# Mutating a minibinder against a Hyphomicrobium flavin reductase domain protein

The target was the flavin reductase domain FMN-binding protein from Hyphomicrobium.

Target sequence: MELDFDVMSAAQRFAFLTGAVVPRPIALISTLNPAGDCNAAPYTFFGLAGSDPPVVSVTVFPTADNRMKDTAANILRVNEFVVNLVSEELAGAMNVTCIDAPAGVSELQLAGLTSAPSVKIATPRIAQSPISLECVLHSIVPLGAKQSIILGRIVYAHIRDEFLLDAKAPLIDTPAMHLIGGMHGTSWYTRTADLFSMDRPVWSDWIKQGKASS

Starting binder sequence: MTLREELEQKIIELVEEHKKEYSLDNDINMLEVFYDLARLTDDFLEEHEDEGFDFTPEEVDDVFFDEFER

The two are predicted to dock like this:
Amino acid sequence: MELDFDVMSAAQRFAFLTGAVVPRPIALISTLNPAGDCNAAPYTFFGLAGSDPPVVSVTVFPTADNRMKDTAANILRVNEFVVNLVSEELAGAMNVTCIDAPAGVSELQLAGLTSAPSVKIATPRIAQSPISLECVLHSIVPLGAKQSIILGRIVYAHIRDEFLLDAKAPLIDTPAMHLIGGMHGTSWYTRTADLFSMDRPVWSDWIKQGKASS
Amino acid sequence: MTLREELEQKIIELVEEHKKEYSLDNDINMLEVFYDLARLTDDFLEEHEDEGFDFTPEEVDDVFFDEFER
């Protein structure tokens, strides 16, 4: 079956793409709201966008004006955010941050999460995260009227010491963090414990194995 | 109220209900909204198929995003 995206609705395209483009890394993004309090929301349209400069991308849905919990509005107002990576241990807390709590109720407190100070930016990080990336706004790429890619330049990183293999490299113990990924549907996630490795082939070895044409 | 106006009102109500419960600026919560929207519109069009009612995906998007951005 072939699918013509030009004749689908936004909902149909979104459902297909989020079920097909998996696993997705998860960013639990903390921002400052207009009251100066820490807001947090999870994103799976998140990725490493470059390394020189060091840049991450997150796609946001810009919403109507005056929403205090609007992550996109907070980033555009203060030009800062923190990416907090999500371990299995944090999955339940991350899920609670999806709640749009009433005014005066802290989503972080509901989730049992605590903020911790950042070093280079004013926006707090989430203390329980295995890695936090302090980001300044690099650029915004509109994808149309309904979505934008926020590109954040990473200016500082926090990592819990038990996940360092070598502080000088630095080298991290990625499997030990037990990071999770977004999967299909609204409730499916994947663990990252089931790994496999394979060496890349090289041309000289390839032709010695008799892979010659004809 | 026309069938067109009836569907438009149902879409508006769906958007407002989800706005009360969830922040709609992240992709995880938006999947809930889009799934429900697709079901609502498919059910409405199927219910009124024999009346010759039609409502394009573009028209669904126009009503949805107009209310979503309020």

All structures and binding changes described here were computed, not measured.

## Design 1: I28L

Swapped into the starting binder, I28L left predicted binding about the same. In the binder's second helix, I28 had rested against target P42 and T44. The mutant could not be placed reliably, but leucine keeps the size and hydrophobicity of isoleucine, which may have been enough here. I28 was kept.

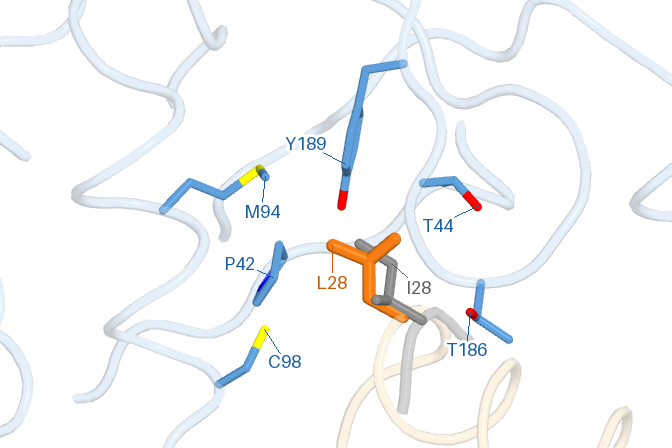
Binder mutation I28L near target P42, T44 and C98, with the old side chain gray, the new one orange and target residues blue. Only one of the repeated predictions is pictured each time, with dashes for its possible hydrogen bonds; the text goes by what most predictions agree on, which may be fewer bonds.

## Design 2: L31E

With L31E, the complex was predicted to form less readily than with the starting binder. L31, also in helix 2, had lain against target F14 and T186. No dependable arrangement emerged for the glutamate, though partly burying a charge beside an aromatic ring would plausibly be costly. The mutation was dropped.

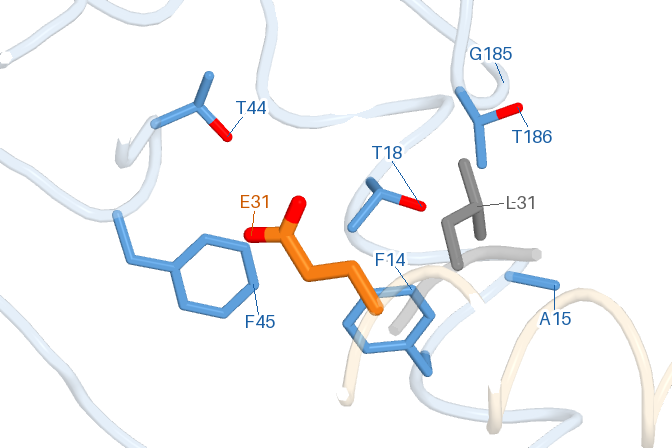
Binder mutation L31E with target F14, T18 and T186.

## Design 3: F65L

Once F65L was introduced, modelled binding was neither tighter nor weaker than at the start. F65, in the binder's third helix, had contacted target A10 and K146. Where the leucine sat remained uncertain, but the result suggested that an aromatic ring was not essential. F65 stayed.

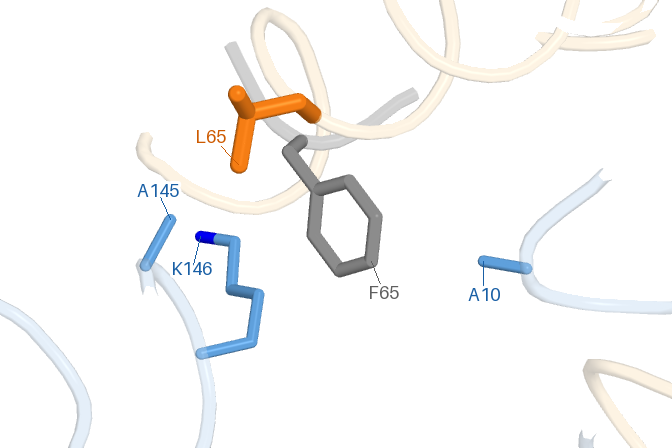
Binder mutation F65L beside target A10, A145 and K146.

## Design 4: I28H

Incorporating I28H into the starting binder reduced predicted affinity, and it was discarded. There was no trustworthy structure to inspect. Since leucine had been tolerated, the surface at target P42 and T44 probably suited an aliphatic side chain better than a flat, polar imidazole.

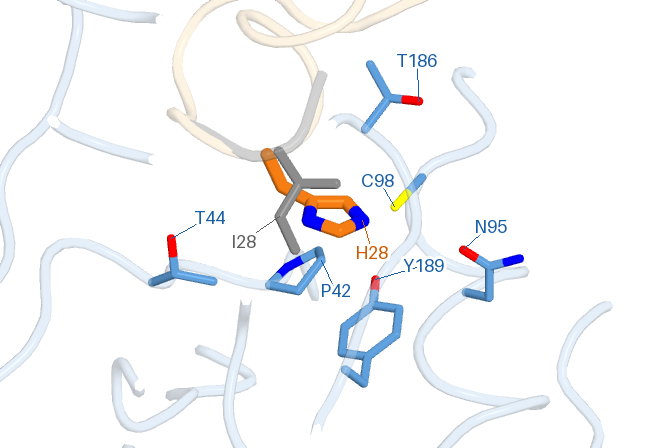
Binder mutation I28H near target P42, T44 and Y189.

## Design 5: F34K

Placed in the starting binder, F34K impaired predicted binding. From helix 2, F34 had covered target A10, A11 and F14, a nonpolar patch on a helix. The mutant's binding mode was unresolved, but a flexible, charged lysine was presumably a poor partner for methyl groups and a phenyl ring. F34 was retained.

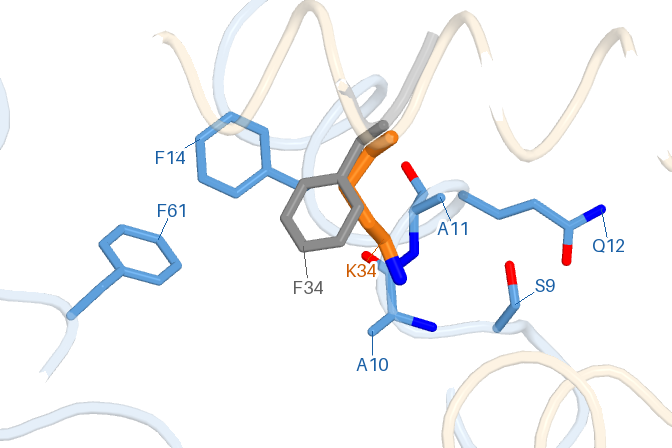
The F34K binder laid onto the earlier design's pose, with target A10, A11 and F14.

## Design 6: F65W

When the starting binder carried F65W, the complex was expected to form about as readily. Tryptophan kept the contact with target K146 and exchanged target A10 for F61, while binder M30 lost touch with target F14. The larger ring seemed to redistribute packing without a net gain, so the starting binder remained the best design so far.

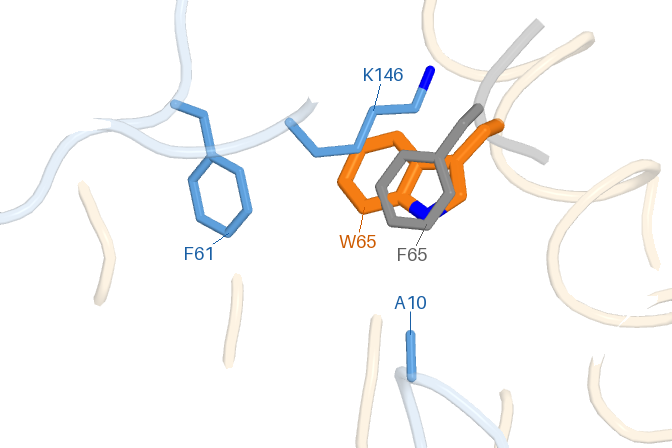
Binder mutation F65W among target A10, F61 and K146.

## Design 7: E13D+E32L

Once E13D+E32L was introduced, predicted binding became tighter. Binder position 13, in helix 1, made no consistent target contact with either side chain. Position 32, in helix 2, lay against target T186 both before and after.

Leucine may have suited the threonine's methyl group better than a carboxylate did, but neither mutation was tested alone, so the credit could not be assigned. Both were carried forward.

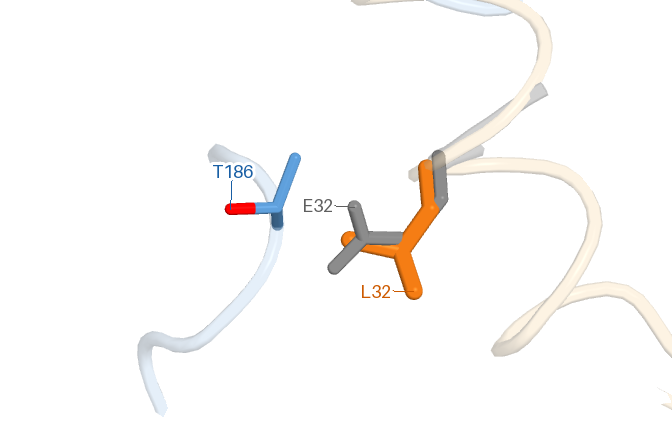
Binder mutation E32L beside target T186.

## Design 8: R70K

Incorporating R70K did not appreciably alter computed affinity relative to the best design so far. Neither arginine nor lysine at the binder's C-terminus engaged the target steadily, and the positive charge was conserved. R70 stayed.

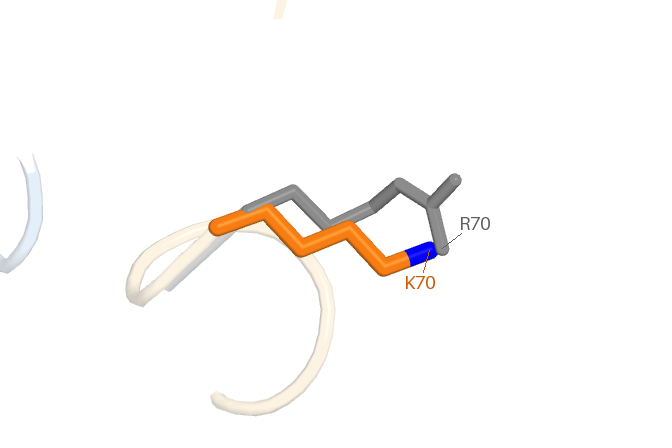
Binder mutation R70K, with no target residue close enough to draw.

## Design 9: D27M+L31F

Swapped into the best design so far, D27M+L31F severely impaired predicted binding. D27, early in helix 2, had nestled against target Y43, T44 and F45, hydrogen bonding to the backbone of the latter two and to the T44 side chain. Binder L31 had contacted target F14 and T18.

Methionine could not replace those hydrogen bonds, and phenylalanine may have crowded its site. With two changes and no reliable structure, either could have been responsible. Both were rejected.

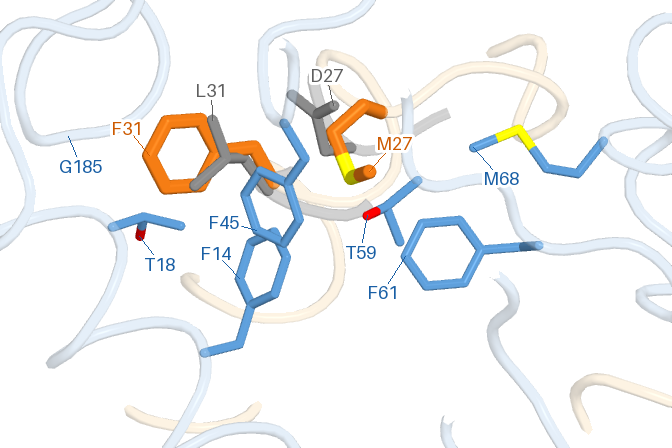
Binder mutations D27M+L31F with target F14, T18, F45 and F61.

## Design 10: A38I

With A38I added, the complex was predicted to form far more readily. A38, farther along helix 2, had made no lasting target contact, whereas isoleucine reached target A11 and Q12. Although binder F34 lost its contact with target A10, the larger branched side chain probably extended the packing along the target helix. This became the best design so far.

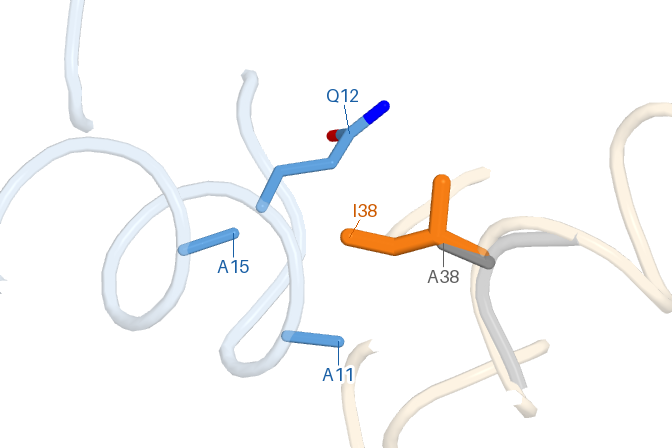
Binder mutation A38I beside target A11, Q12 and A15.

## Design 11: D27E

Once D27E was introduced, modelled binding became far weaker. Glutamate kept the packing against target F14, Y43, T44 and F45, added F61 and still hydrogen bonded to T44, but it lost the bond to the F45 backbone. Elsewhere, binder K19 and E21 lost their backbone hydrogen bonds to target R67 and D100, respectively, and binder S23 traded target K69 for D100.

The charge was unchanged, so the likely problem was reach: an extra methylene may have misplaced the carboxylate and shifted the preceding loop. D27 was kept.

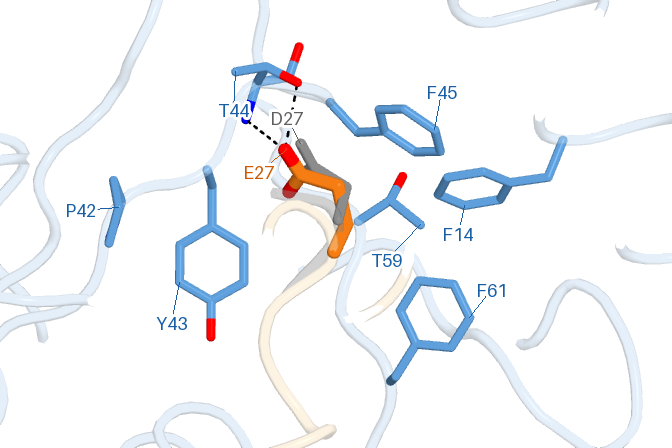
Binder mutation D27E among target F14, Y43, T44, F45 and F61.

## Design 12: F34M+F65Y

Incorporating F34M+F65Y greatly reduced predicted affinity, and neither was kept. Binder F34 had sat against target A11 and F14, and binder F65 against target A10 and K146. The double mutant had no convincing placement. Earlier tolerance at position 65 made loss of the F34 ring the likelier cause, but the tyrosine hydroxyl could not be excluded.

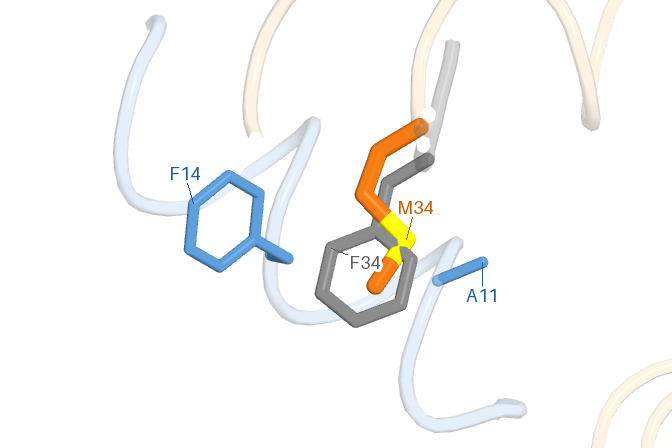
Binder mutation F34M beside target A11 and F14.

## Design 13: L31A

Introduced into the best design so far, L31A boosted predicted binding. Leucine had touched target F14, T18 and T186. Alanine gave up only T18, and binder D27 gained a contact with target F61.

A small nonpolar residue may have let helix 2 settle more snugly, a reading compatible with the setbacks for glutamate and for the pair containing L31F. The mutation was carried forward.

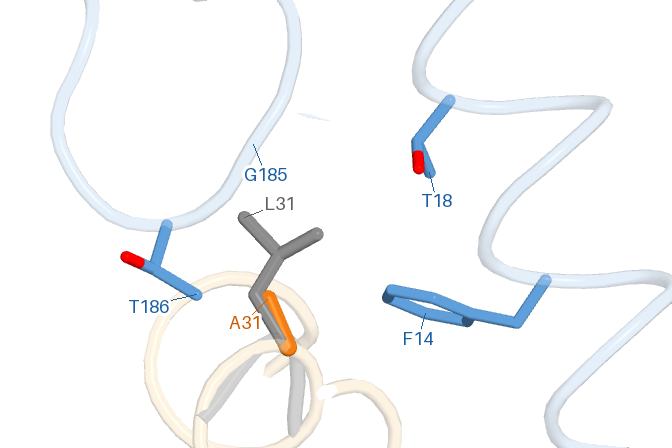
Binder mutation L31A with target F14, T18, G185 and T186.

## Design 14: F68V

When the binder also carried F68V, the complex was expected to form about as readily. F68, late in helix 3, had only grazed target T63, and valine made no persistent contact, so there was apparently little to lose. Binder F34 regained target A10, while binder D25 lost a hydrogen bond to target Y43. The mutation was not adopted.

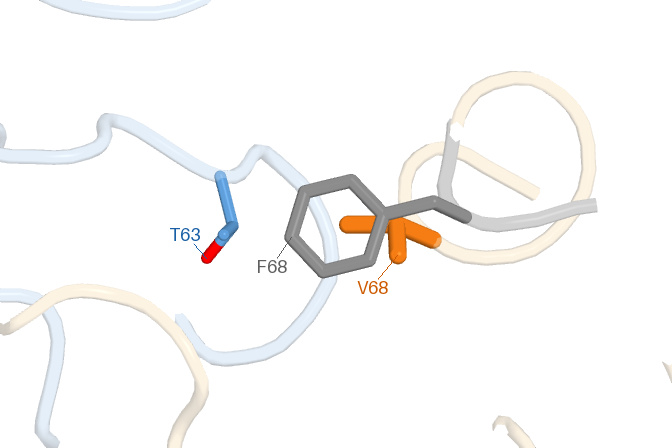
Binder mutation F68V near target T63.

## Design 15: Y22H+S23Y

Once Y22H+S23Y was introduced into the loop after helix 1, predicted binding was neither tighter nor weaker. Both original residues had merely skimmed the target, and H22 still only brushed target D100. Y23, however, lay against target T63, R67, K69, D70 and D100, hydrogen bonding to T63 and D70.

Binder D25 also gained a hydrogen bond to target T71, while binder E21 lost its backbone bond to target D100. That loss, or the cost of stripping water from a polar surface, may have offset the new contacts. The pair was set aside.

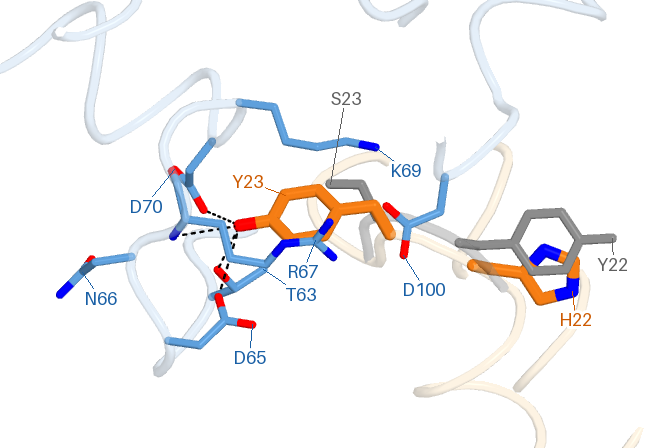
Binder mutations Y22H+S23Y with target T63, R67, K69, D70 and D100.

## Design 16: E69L

Incorporating E69L left computed affinity essentially unchanged. At the end of helix 3, E69 had rested against target K146 and formed a salt bridge with it. Leucine made only glancing contact with target P62, T63 and A64, and binder D25 lost a backbone hydrogen bond to target Y43. The salt bridge seemed to contribute little, as is common when water competes for the charges. E69 remained.

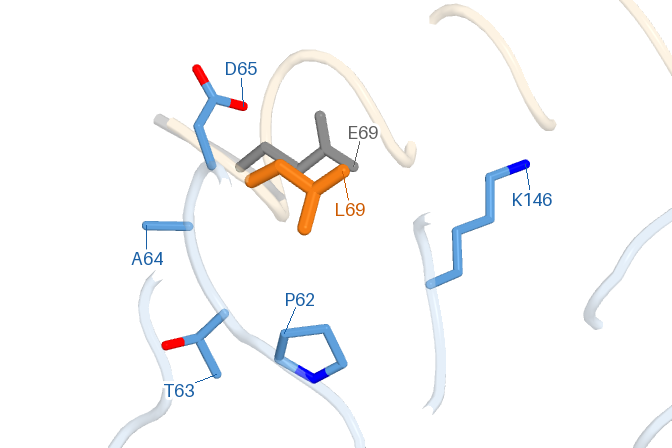
Binder mutation E69L near target P62, T63, A64 and K146.

## Design 17: N26D

Swapped into the best design so far, N26D impaired predicted binding. This loop residue leaned on target Y43 in either form, but binder E21 lost its backbone bond to target D100, and binder A31 lost contact with target T186. Another negative charge between binder D25 and D27 may have distorted the loop. N26 was retained.

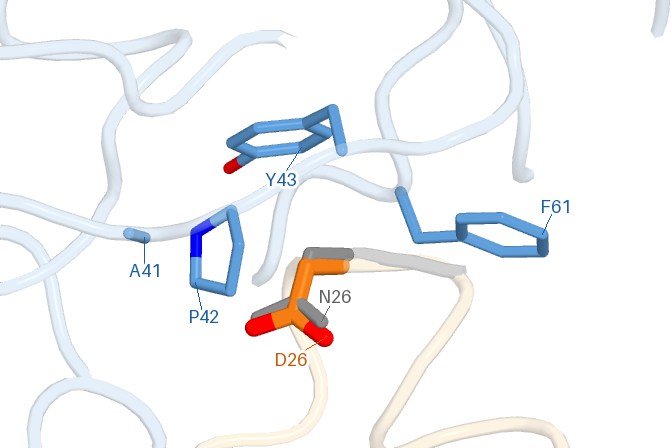
Binder mutation N26D with target A41, P42, Y43 and F61.

## Design 18: E21N

With E21N, the complex was predicted to form about as readily as before. At this helix 1 position, both residues made a backbone-to-backbone hydrogen bond with target D100, which probably explained why the side chain mattered little. E21 stayed.

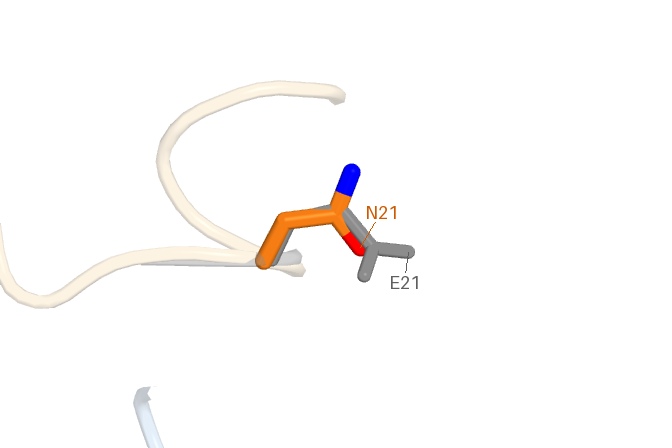
Binder mutation E21N, with no target residue near enough to be drawn.

## E13D+L31A+E32L+A38I and what the target wants

The best design overall carried E13D+L31A+E32L+A38I. It was predicted to bind far better than the starting binder, and its interface was modelled with confidence.

Final binder sequence: MTLREELEQKIIDLVEEHKKEYSLDNDINMALVFYDLIRLTDDFLEEHEDEGFDFTPEEVDDVFFDEFER

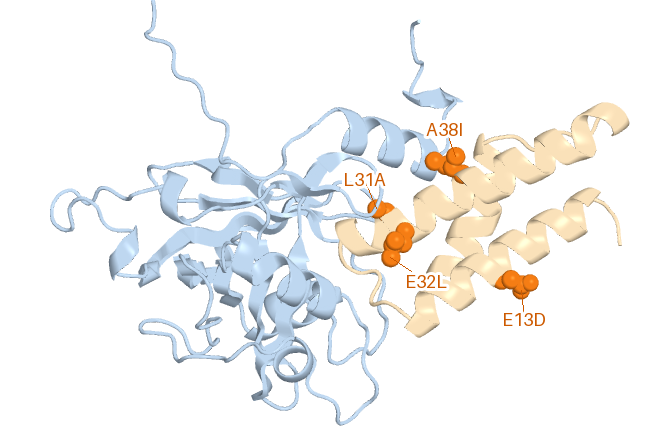
The whole final complex, with the target pale blue, the binder pale orange and side chains that differ from the start as orange spheres.

The predictions favored a precisely fitted polar anchor. Binder D27 hydrogen bonded to target T44 and the F45 backbone, supported by binder D25 bonding to target Y43, F61 and T71. Aspartate was preferred at binder position 27 and neutral asparagine at 26.

Along helix 2, they favored nonpolar side chains sized to each site: isoleucine or leucine at 28 against target P42 and T44, alanine at 31 against target F14 and T186, phenylalanine at 34 against target A11 and F14, and isoleucine at 38 against target A11 and Q12. Leucine at 32, beside target T186, was favored together with E13D. Binder M30, Y35 and D61 also engaged the target helix spanning A10 to A15, though they were never varied.

Predicted binding was largely indifferent to the changes tried at binder positions 21 to 23 and 68 to 70, and to leucine or tryptophan at 65. The predictions argued against lengthening binder D27, adding an acid at 26, putting a polar ring at 28, or bringing charge into the nonpolar contacts at 31 and 34.